# Fitting a nanobody to the loops of a bacterial amidase

A site made mostly of loops poses a mixed chemical problem: prolines, tyrosines and aliphatic side chains offer surfaces to cover, while the backbone and polar groups among them need hydrogen bonds from either water or a binder. Here a nanobody faces such a site on an N-acetylmuramoyl-L-alanine amidase from Bacillota. All structures and binding outcomes are computed, not measured in the lab.

Target sequence: MTVELLPVNPYSRPGIPLEQVNGIVIHYVGNPGTTAAQNHSYFENLAQTGETYASSHFLVGLEGEIIQNVPLDEIAYCSNQRNEDTISIECCHPDDSGAFNQATYDSLVQLTRWLMEAYDLDTDQVIRHYDVTGKICPKSFVENPEEWEQFLKDLEQ

Starting nanobody: QVQLQESGGGLVQAGGSLRLSCAASGTSYRFIVMGWYRQAPGKEREFVAAISIVGPTSYADSVKGRFTISRDNAKNTVYLQMNSLKPEDTAVYYCAVLARSLSTGEEYEYWGQGTQVTVSS

Predicted complex (target, then binder):
Amino acid sequence: MTVELLPVNPYSRPGIPLEQVNGIVIHYVGNPGTTAAQNHSYFENLAQTGETYASSHFLVGLEGEIIQNVPLDEIAYCSNQRNEDTISIECCHPDDSGAFNQATYDSLVQLTRWLMEAYDLDTDQVIRHYDVTGKICPKSFVENPEEWEQFLKDLEQ
Amino acid sequence: QVQLQESGGGLVQAGGSLRLSCAASGTSYRFIVMGWYRQAPGKEREFVAAISIVGPTSYADSVKGRFTISRDNAKNTVYLQMNSLKPEDTAVYYCAVLARSLSTGEEYEYWGQGTQVTVSS
Repeated sequence: MTVELLPVNPYSRPGIPLEQVNGIVIHYVGNPGTTAAQNHSYFENLAQTGETYASSHFLVGLEGEIIQNVPLDEIAYCSNQRNEDTISIECCHPDDSGAFNQATYDSLVQLTRWLMEAYDLDTDQVIRHYDVTGKICPKSFVENPEEWEQFLKDLEQ
Repeated sequence: QVQLQESGGGLVQAGGSLRLSCAASGTSYRFIVMGWYRQAPGKEREFVAAISIVGPTSYADSVKGRFTISRDNAKNTVYLQMNSLKPEDTAVYYCAVLARSLSTGEEYEYWGQGTQVTVSS
């Protein structure tokens, strides 16, 4: 895991405290074939463009590499109304199906379990962006509920 | 509902200064980010400056060192002090805010109607 904190800025790292953690929200980046470093650069560039509000605490890349973008005591802009009480993870995916490859999946499981232990969370507090707003995100875990259920089971082991 | 009231635009000679204000109002909202964008005729809207409720700021490269953004959280008002104005700063300036509903936590972007800034050479 590499800690590569975004510069403080209104669009991707506003510096607003995350006062409690009641859950973890799982996302996919939605841009097939992009790397963790590329998505980190996208969040960083928002400070210059003001194009939108977007960031995550973590990125999990196509080779299972993990980048931390935002301190765990600050909010990220990933999960709409749940920004103020959740940690967010954005996962890269190779193609339009949104399915995570094995390296990405394994790192996602390990990172999520680590966060669950750190914040004393149960698997029912690990949710998809879909569960917050109905957005199809992460696409493979929404379109294939069996894969989501398997992910939750893997968190318990 | 959120309402934005911009003021302070006008005509100024190159090298001069103007101060824009934008007051945000809306029962049960917290204004997380307040900022300014501008659009010159025939051009796309571009980012100028923004400020977070807790202080962090961001500026477009074209205005760094000349423009200063600030906010008064008690009045939900954002200010843009524009110094050393150039003819290329001529545009309609729009206030924009990220507002969070205190009841739902949902976040919305709101835009003002814009105020004209004209810098003569």

Numbering is sequential along each chain and follows no antibody scheme. Each step changes the reference, meaning the best nanobody so far.

## CDR1, CDR2 and the target's N-terminal loop

The first step changes isoleucine 32 to leucine in CDR1 and proline 56 to valine in CDR2. Ile32 only grazes target Ile16 and Tyr77, while Pro56 rests on target Val8. Provided both changes are present, the binder's hold is predicted to tighten greatly, and the pair enters the reference.

Leu32 settles against target Ile16, Val56 reaches target Val8, Asn9 and Pro14, and binder Ser52 gains packing against that same proline. Fuller coverage of the loop probably helps, though neither change can be credited alone.

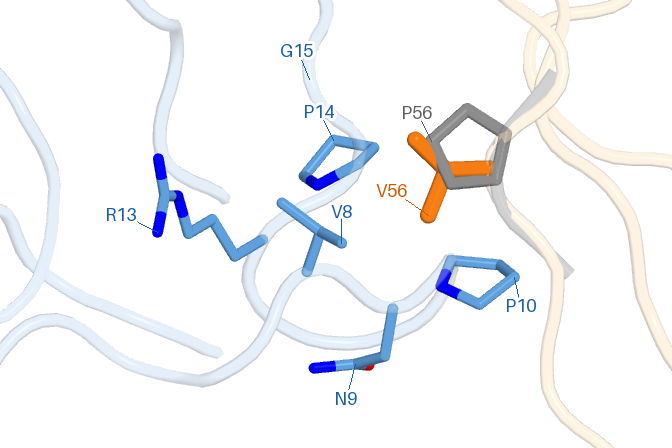
Proline 56 to valine beside target Val8, Asn9 and Pro14, with the old side chain gray, the new one orange and the target blue. Here and below, any dashes link polar atoms that lie close in one sampled model; the text counts only contacts that most of the models share.

## Contacts across the three CDRs

Next, glycine 105 goes to methionine in CDR3, where the glycine brushes target Gln81 and Glu84. According to the structural model, this decreases binding, so the reference stands. Met105 lies against both residues, but binder Ser52 loses its packing with target Pro14. The added bulk may shift the nanobody at the expense of CDR2.

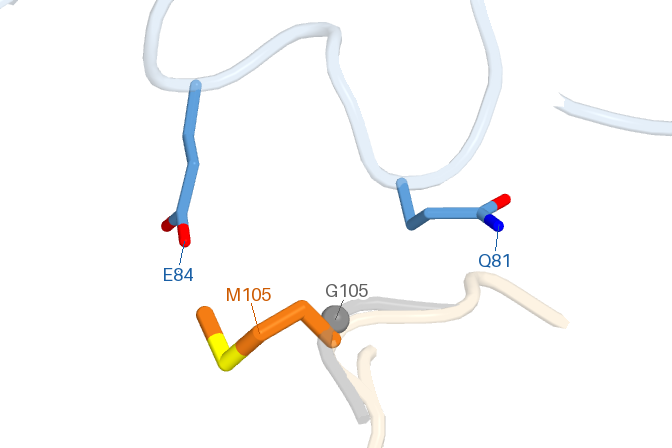
Glycine 105 to methionine, with target Gln81 and Glu84.

The following step changes valine 33 to leucine in CDR1 and serine 58 to methionine in CDR2. Val33 sits against target Pro10 and Tyr53, and Ser58 hydrogen-bonds to the backbone of target Ala47. The computed binding call is a large loss, and both changes are dropped. The variant cannot be placed reliably on the target, so its contacts are unknown. Crowding or the loss of the serine's hydroxyl could be responsible.

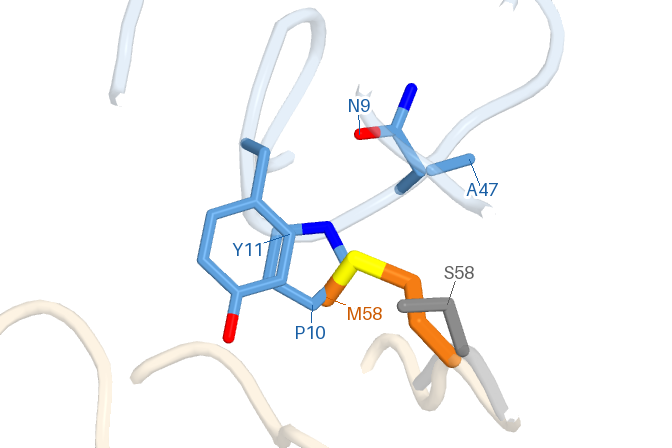
Serine 58 to methionine, laid onto the reference's pose near target Pro10, Tyr11 and Ala47.

In CDR3, changing glutamate 107 to threonine replaces a residue that hydrogen-bonds to target Asn83. The variant is predicted to bind more strongly than the reference, and takes its place. Thr107 makes no lasting target contact, while the binder's framework Tyr37 gains packing against target Gly50. The glutamate's bond may not have repaid the cost of partly burying a charge, although the contacts alone do not settle this.

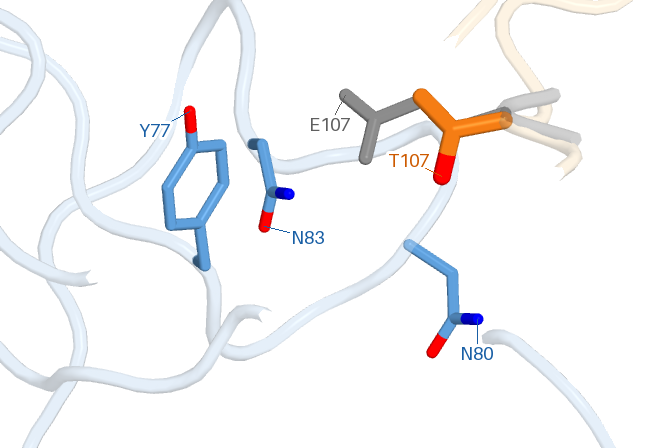
Glutamate 107 to threonine, with target Tyr77, Asn80 and Asn83.

Two CDR3 neighbors then change together, arginine 100 to serine and serine 101 to arginine. Arg100 lies against target Glu84 and forms a salt bridge with it, whereas Ser101 has no regular partner on the target. With both changes present, the binder's hold is expected to stay about the same, and the reference is retained. Ser100 hydrogen-bonds to target Glu84, and Arg101 finds no stable contact. A neutral hydrogen bond may be an adequate substitute for the salt bridge.

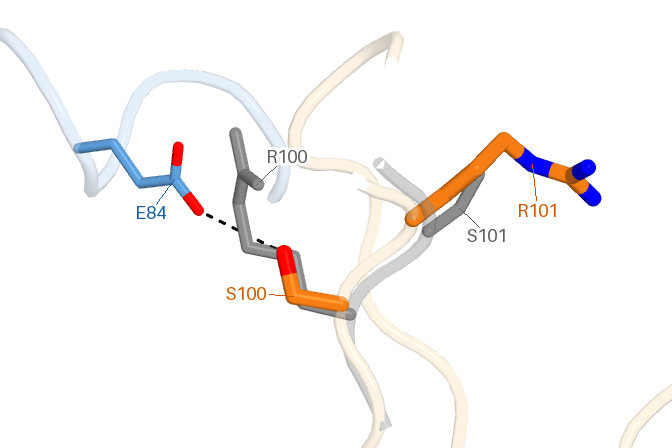
Arginine 100 to serine and serine 101 to arginine, with target Glu84.

In CDR2, one step changes isoleucine 51 to glutamine and valine 56 to phenylalanine. Ile51 skims target Pro10, and Val56 covers target Val8, Asn9 and Pro14. In the model, the pair sharply decreases binding and is not kept.

Gln51 still only skims the proline. Phe56 meets target Val8 and Gly15 but gives up Asn9 and Pro14, and binder Ser52 also loses its packing there. The ring may be too large to follow the loop, though a polar residue at 51 could equally unsettle CDR2.

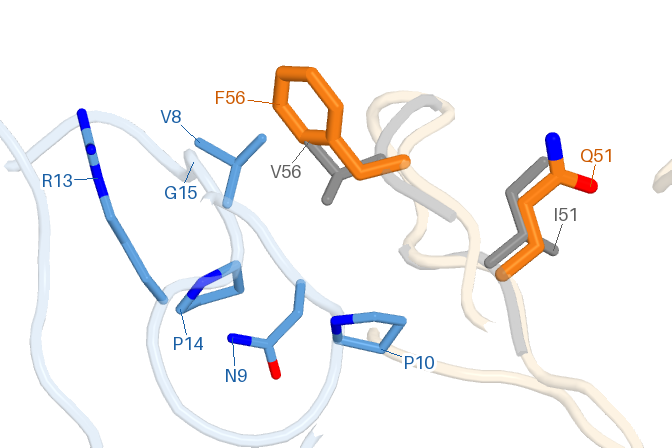
Valine 56 to phenylalanine and isoleucine 51 to glutamine, with target Val8, Pro10, Pro14 and Gly15.

Another step pairs arginine 30 to valine in CDR1 with serine 58 to isoleucine in CDR2. Arg30 has only glancing contact with target Ile16 and Glu84, while Ser58 bonds to the backbone of target Ala47. The predicted call for binding is a large loss, leaving the reference in place. No dependable binding arrangement emerges. Isoleucine cannot supply the serine's side-chain hydrogen bond, which is a plausible cause, but the change at 30 may contribute.

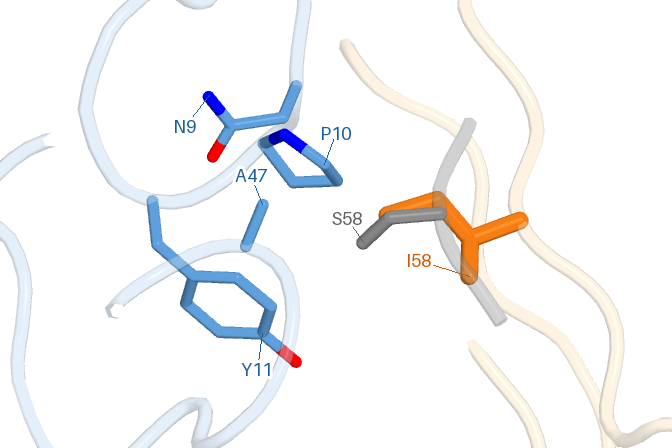
Serine 58 to isoleucine, with target Asn9, Pro10, Tyr11 and Ala47.

## The target's tyrosine and proline rings

Changing leucine 98 to isoleucine alters a CDR3 residue that nestles against target Tyr53 and Tyr77. The variant is computed to bind far less strongly than the reference and is set aside. Its position on the target is uncertain. Because these isomers share size and nonpolar character, shape is the likely issue: branching next to the backbone may spoil the fit to the two rings.

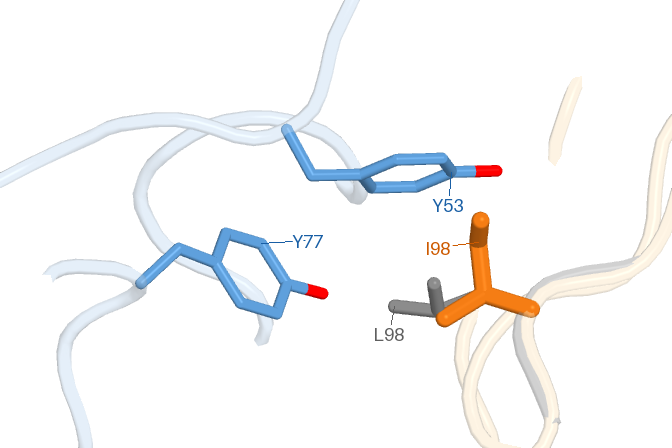
Leucine 98 to isoleucine, laid onto the reference's pose beside target Tyr53 and Tyr77.

Next comes serine 52 to lysine in CDR2. The serine sits against target Pro14 and hydrogen-bonds to its backbone. Provided lysine is present, the predicted hold loosens greatly, so serine stays. The model gives no trustworthy placement from which to read new contacts. A long, charged side chain probably has too little room this close to the target loop.

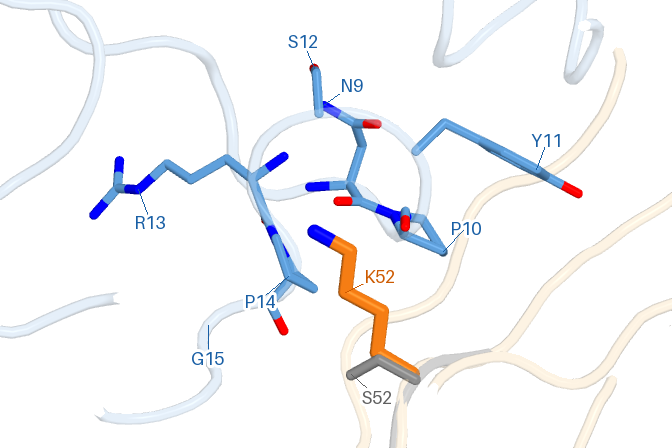
Serine 52 to lysine, laid onto the reference's pose along target Asn9 through Gly15.

Valine 33 to leucine now appears alone, at the CDR1 contact with target Pro10 and Tyr53. According to the model, it greatly decreases binding, and valine is retained. Again the complex has no well-defined arrangement, suggesting a space too snug for the longer side chain. This change could by itself account for the earlier loss alongside methionine 58, so that step says little about the methionine.

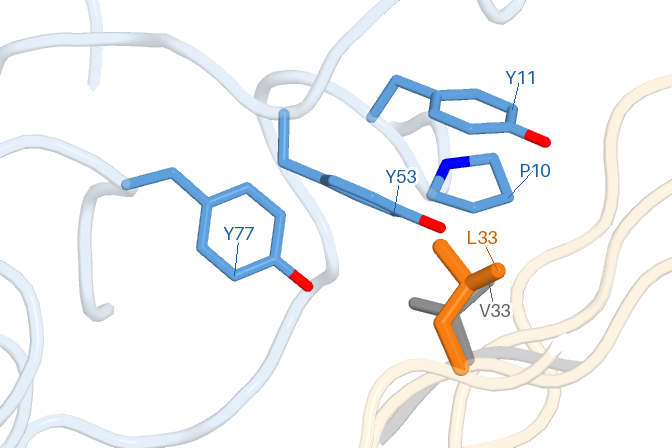
Valine 33 to leucine, with target Pro10, Tyr11, Tyr53 and Tyr77.

## Along CDR2 and CDR3

The next change is tyrosine 59 to asparagine, where CDR2 just reaches target Gln48. The computed binding call is essentially no change, and the reference stands. Asn59 makes a backbone hydrogen bond to that glutamine, while binder Tyr37 loses its packing against target Gly50. The two effects may cancel, or both may be small.

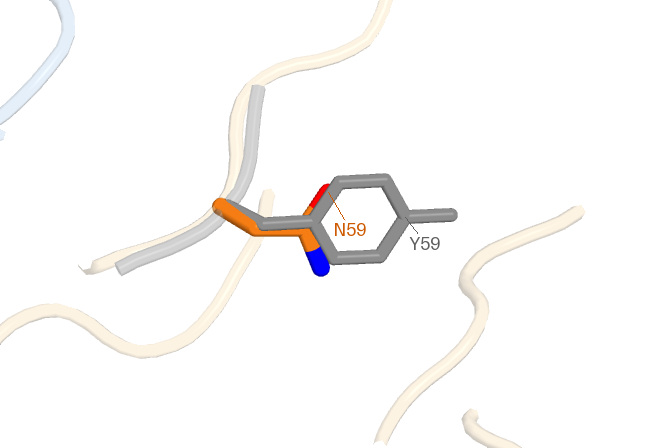
Close-up of tyrosine 59 to asparagine in the binder.

Serine 101 to arginine is then made separately, at a CDR3 position lacking any persistent target contact. The variant is predicted to bind about as strongly as the reference and is not adopted. Arg101 likewise engages nothing consistently. It therefore seems unlikely that this arginine was masking a penalty when Arg100 became serine.

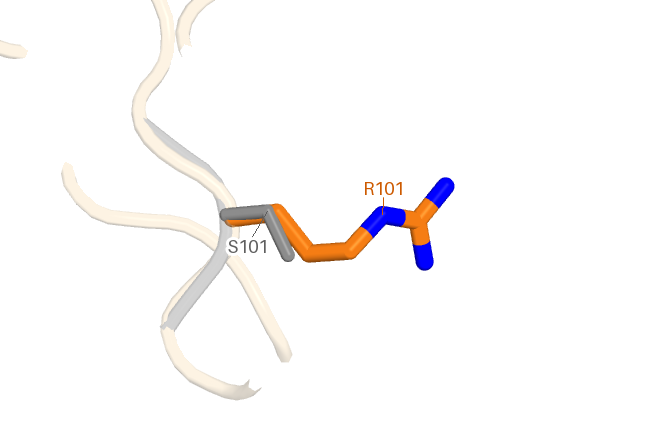
Close-up of serine 101 to arginine in the binder.

A further step changes valine 54 to isoleucine in CDR2 and threonine 104 to serine in CDR3. Val54 leans on target Gly15, and Thr104 grazes target Gln81. With the pair present, the hold is expected to loosen, so neither is carried forward.

Both new residues keep those contacts, and binder Ser58 gains packing against target Pro10. However, binder Ser52 loses both its hydrogen bond and its packing with target Pro14, and binder Tyr37 loses its packing with target Gly50. The larger isoleucine may nudge CDR2 out of position, though its effect is not isolated.

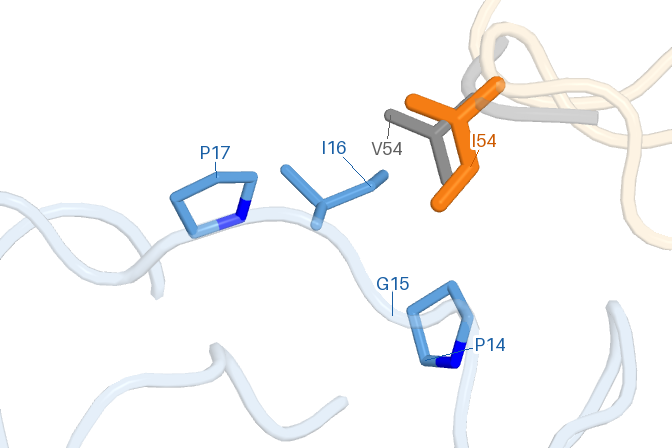
Valine 54 to isoleucine, with target Pro14, Gly15, Ile16 and Pro17.

Threonine 104 to leucine revisits the faint contact with target Gln81. In the structural model, binding is about unaffected, and threonine remains. Leu104 touches the glutamine just as lightly, so its extra nonpolar surface apparently finds little to cover.

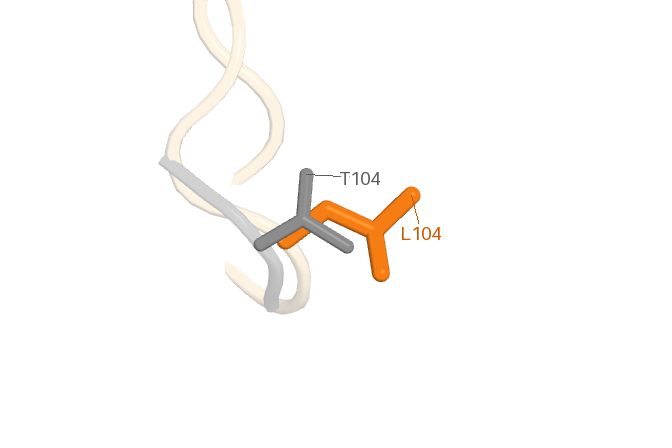
Close-up of threonine 104 to leucine in the binder.

Serine 52 to valine in CDR2 comes together with glutamate 106 to glutamine in CDR3. Ser52 has its packing and backbone bond at target Pro14, and Glu106 lies against target Gln81. The predicted binding call is no appreciable change, and the reference is kept.

Val52 lacks the hydrogen bond but contacts target Pro10, Pro14 and Ile16, while Gln106 stays against target Gln81. Binder Val54 and Ser58 gain packing with target Ile16 and Pro10, respectively, as binder Tyr37 and Val56 lose it with target Gly50 and Pro14. Compact nonpolar contact may make up for the missing bond.

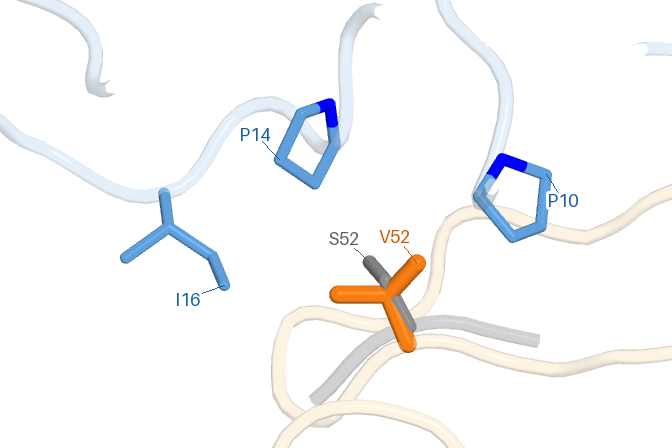
Serine 52 to valine, with target Pro10, Pro14 and Ile16.

## The whole interface

The best design carries isoleucine 32 to leucine, proline 56 to valine and glutamate 107 to threonine. It is predicted to bind far better than the start, and its interface is modelled with confidence.

Final sequence: QVQLQESGGGLVQAGGSLRLSCAASGTSYRFLVMGWYRQAPGKEREFVAAISIVGVTSYADSVKGRFTISRDNAKNTVYLQMNSLKPEDTAVYYCAVLARSLSTGETYEYWGQGTQVTVSS

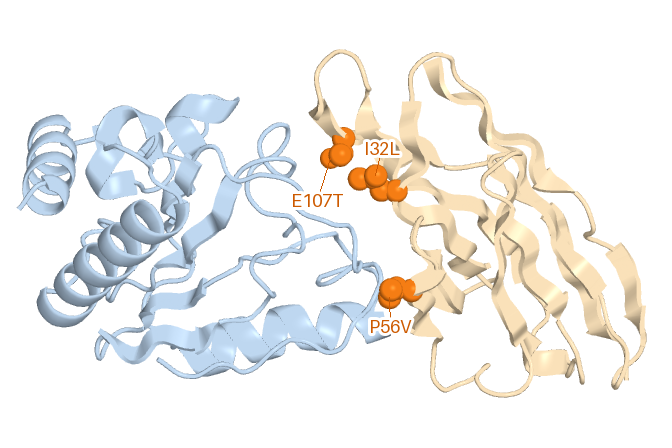
The final complex, with the target pale blue, the binder pale orange and side chains that differ from the start as orange spheres.

The predictions favor closely fitted aliphatic side chains: binder Val33 against target Pro10 and Tyr53, and binder Leu98 against target Tyr53 and Tyr77. Binder Leu32 and Val56, favored as a pair, cover the N-terminal loop alongside Ile53 and Val54. The binder's framework aromatics Tyr37 and Phe47 meet target Tyr11 and Gly50, though neither is varied.

Binder position 52 appears to need a compact residue, and Ser58 is worth keeping for its bond to the target backbone, although it never changes alone. Threonine is favored over glutamate at 107, while the changes tried at 59, 100, 101 and 106 appear tolerated, as does leucine at 104. The predictions argue against leucine at 33, isoleucine at 98, lysine at 52 and methionine at 105, and, less certainly, against extra bulk at 54 and 56.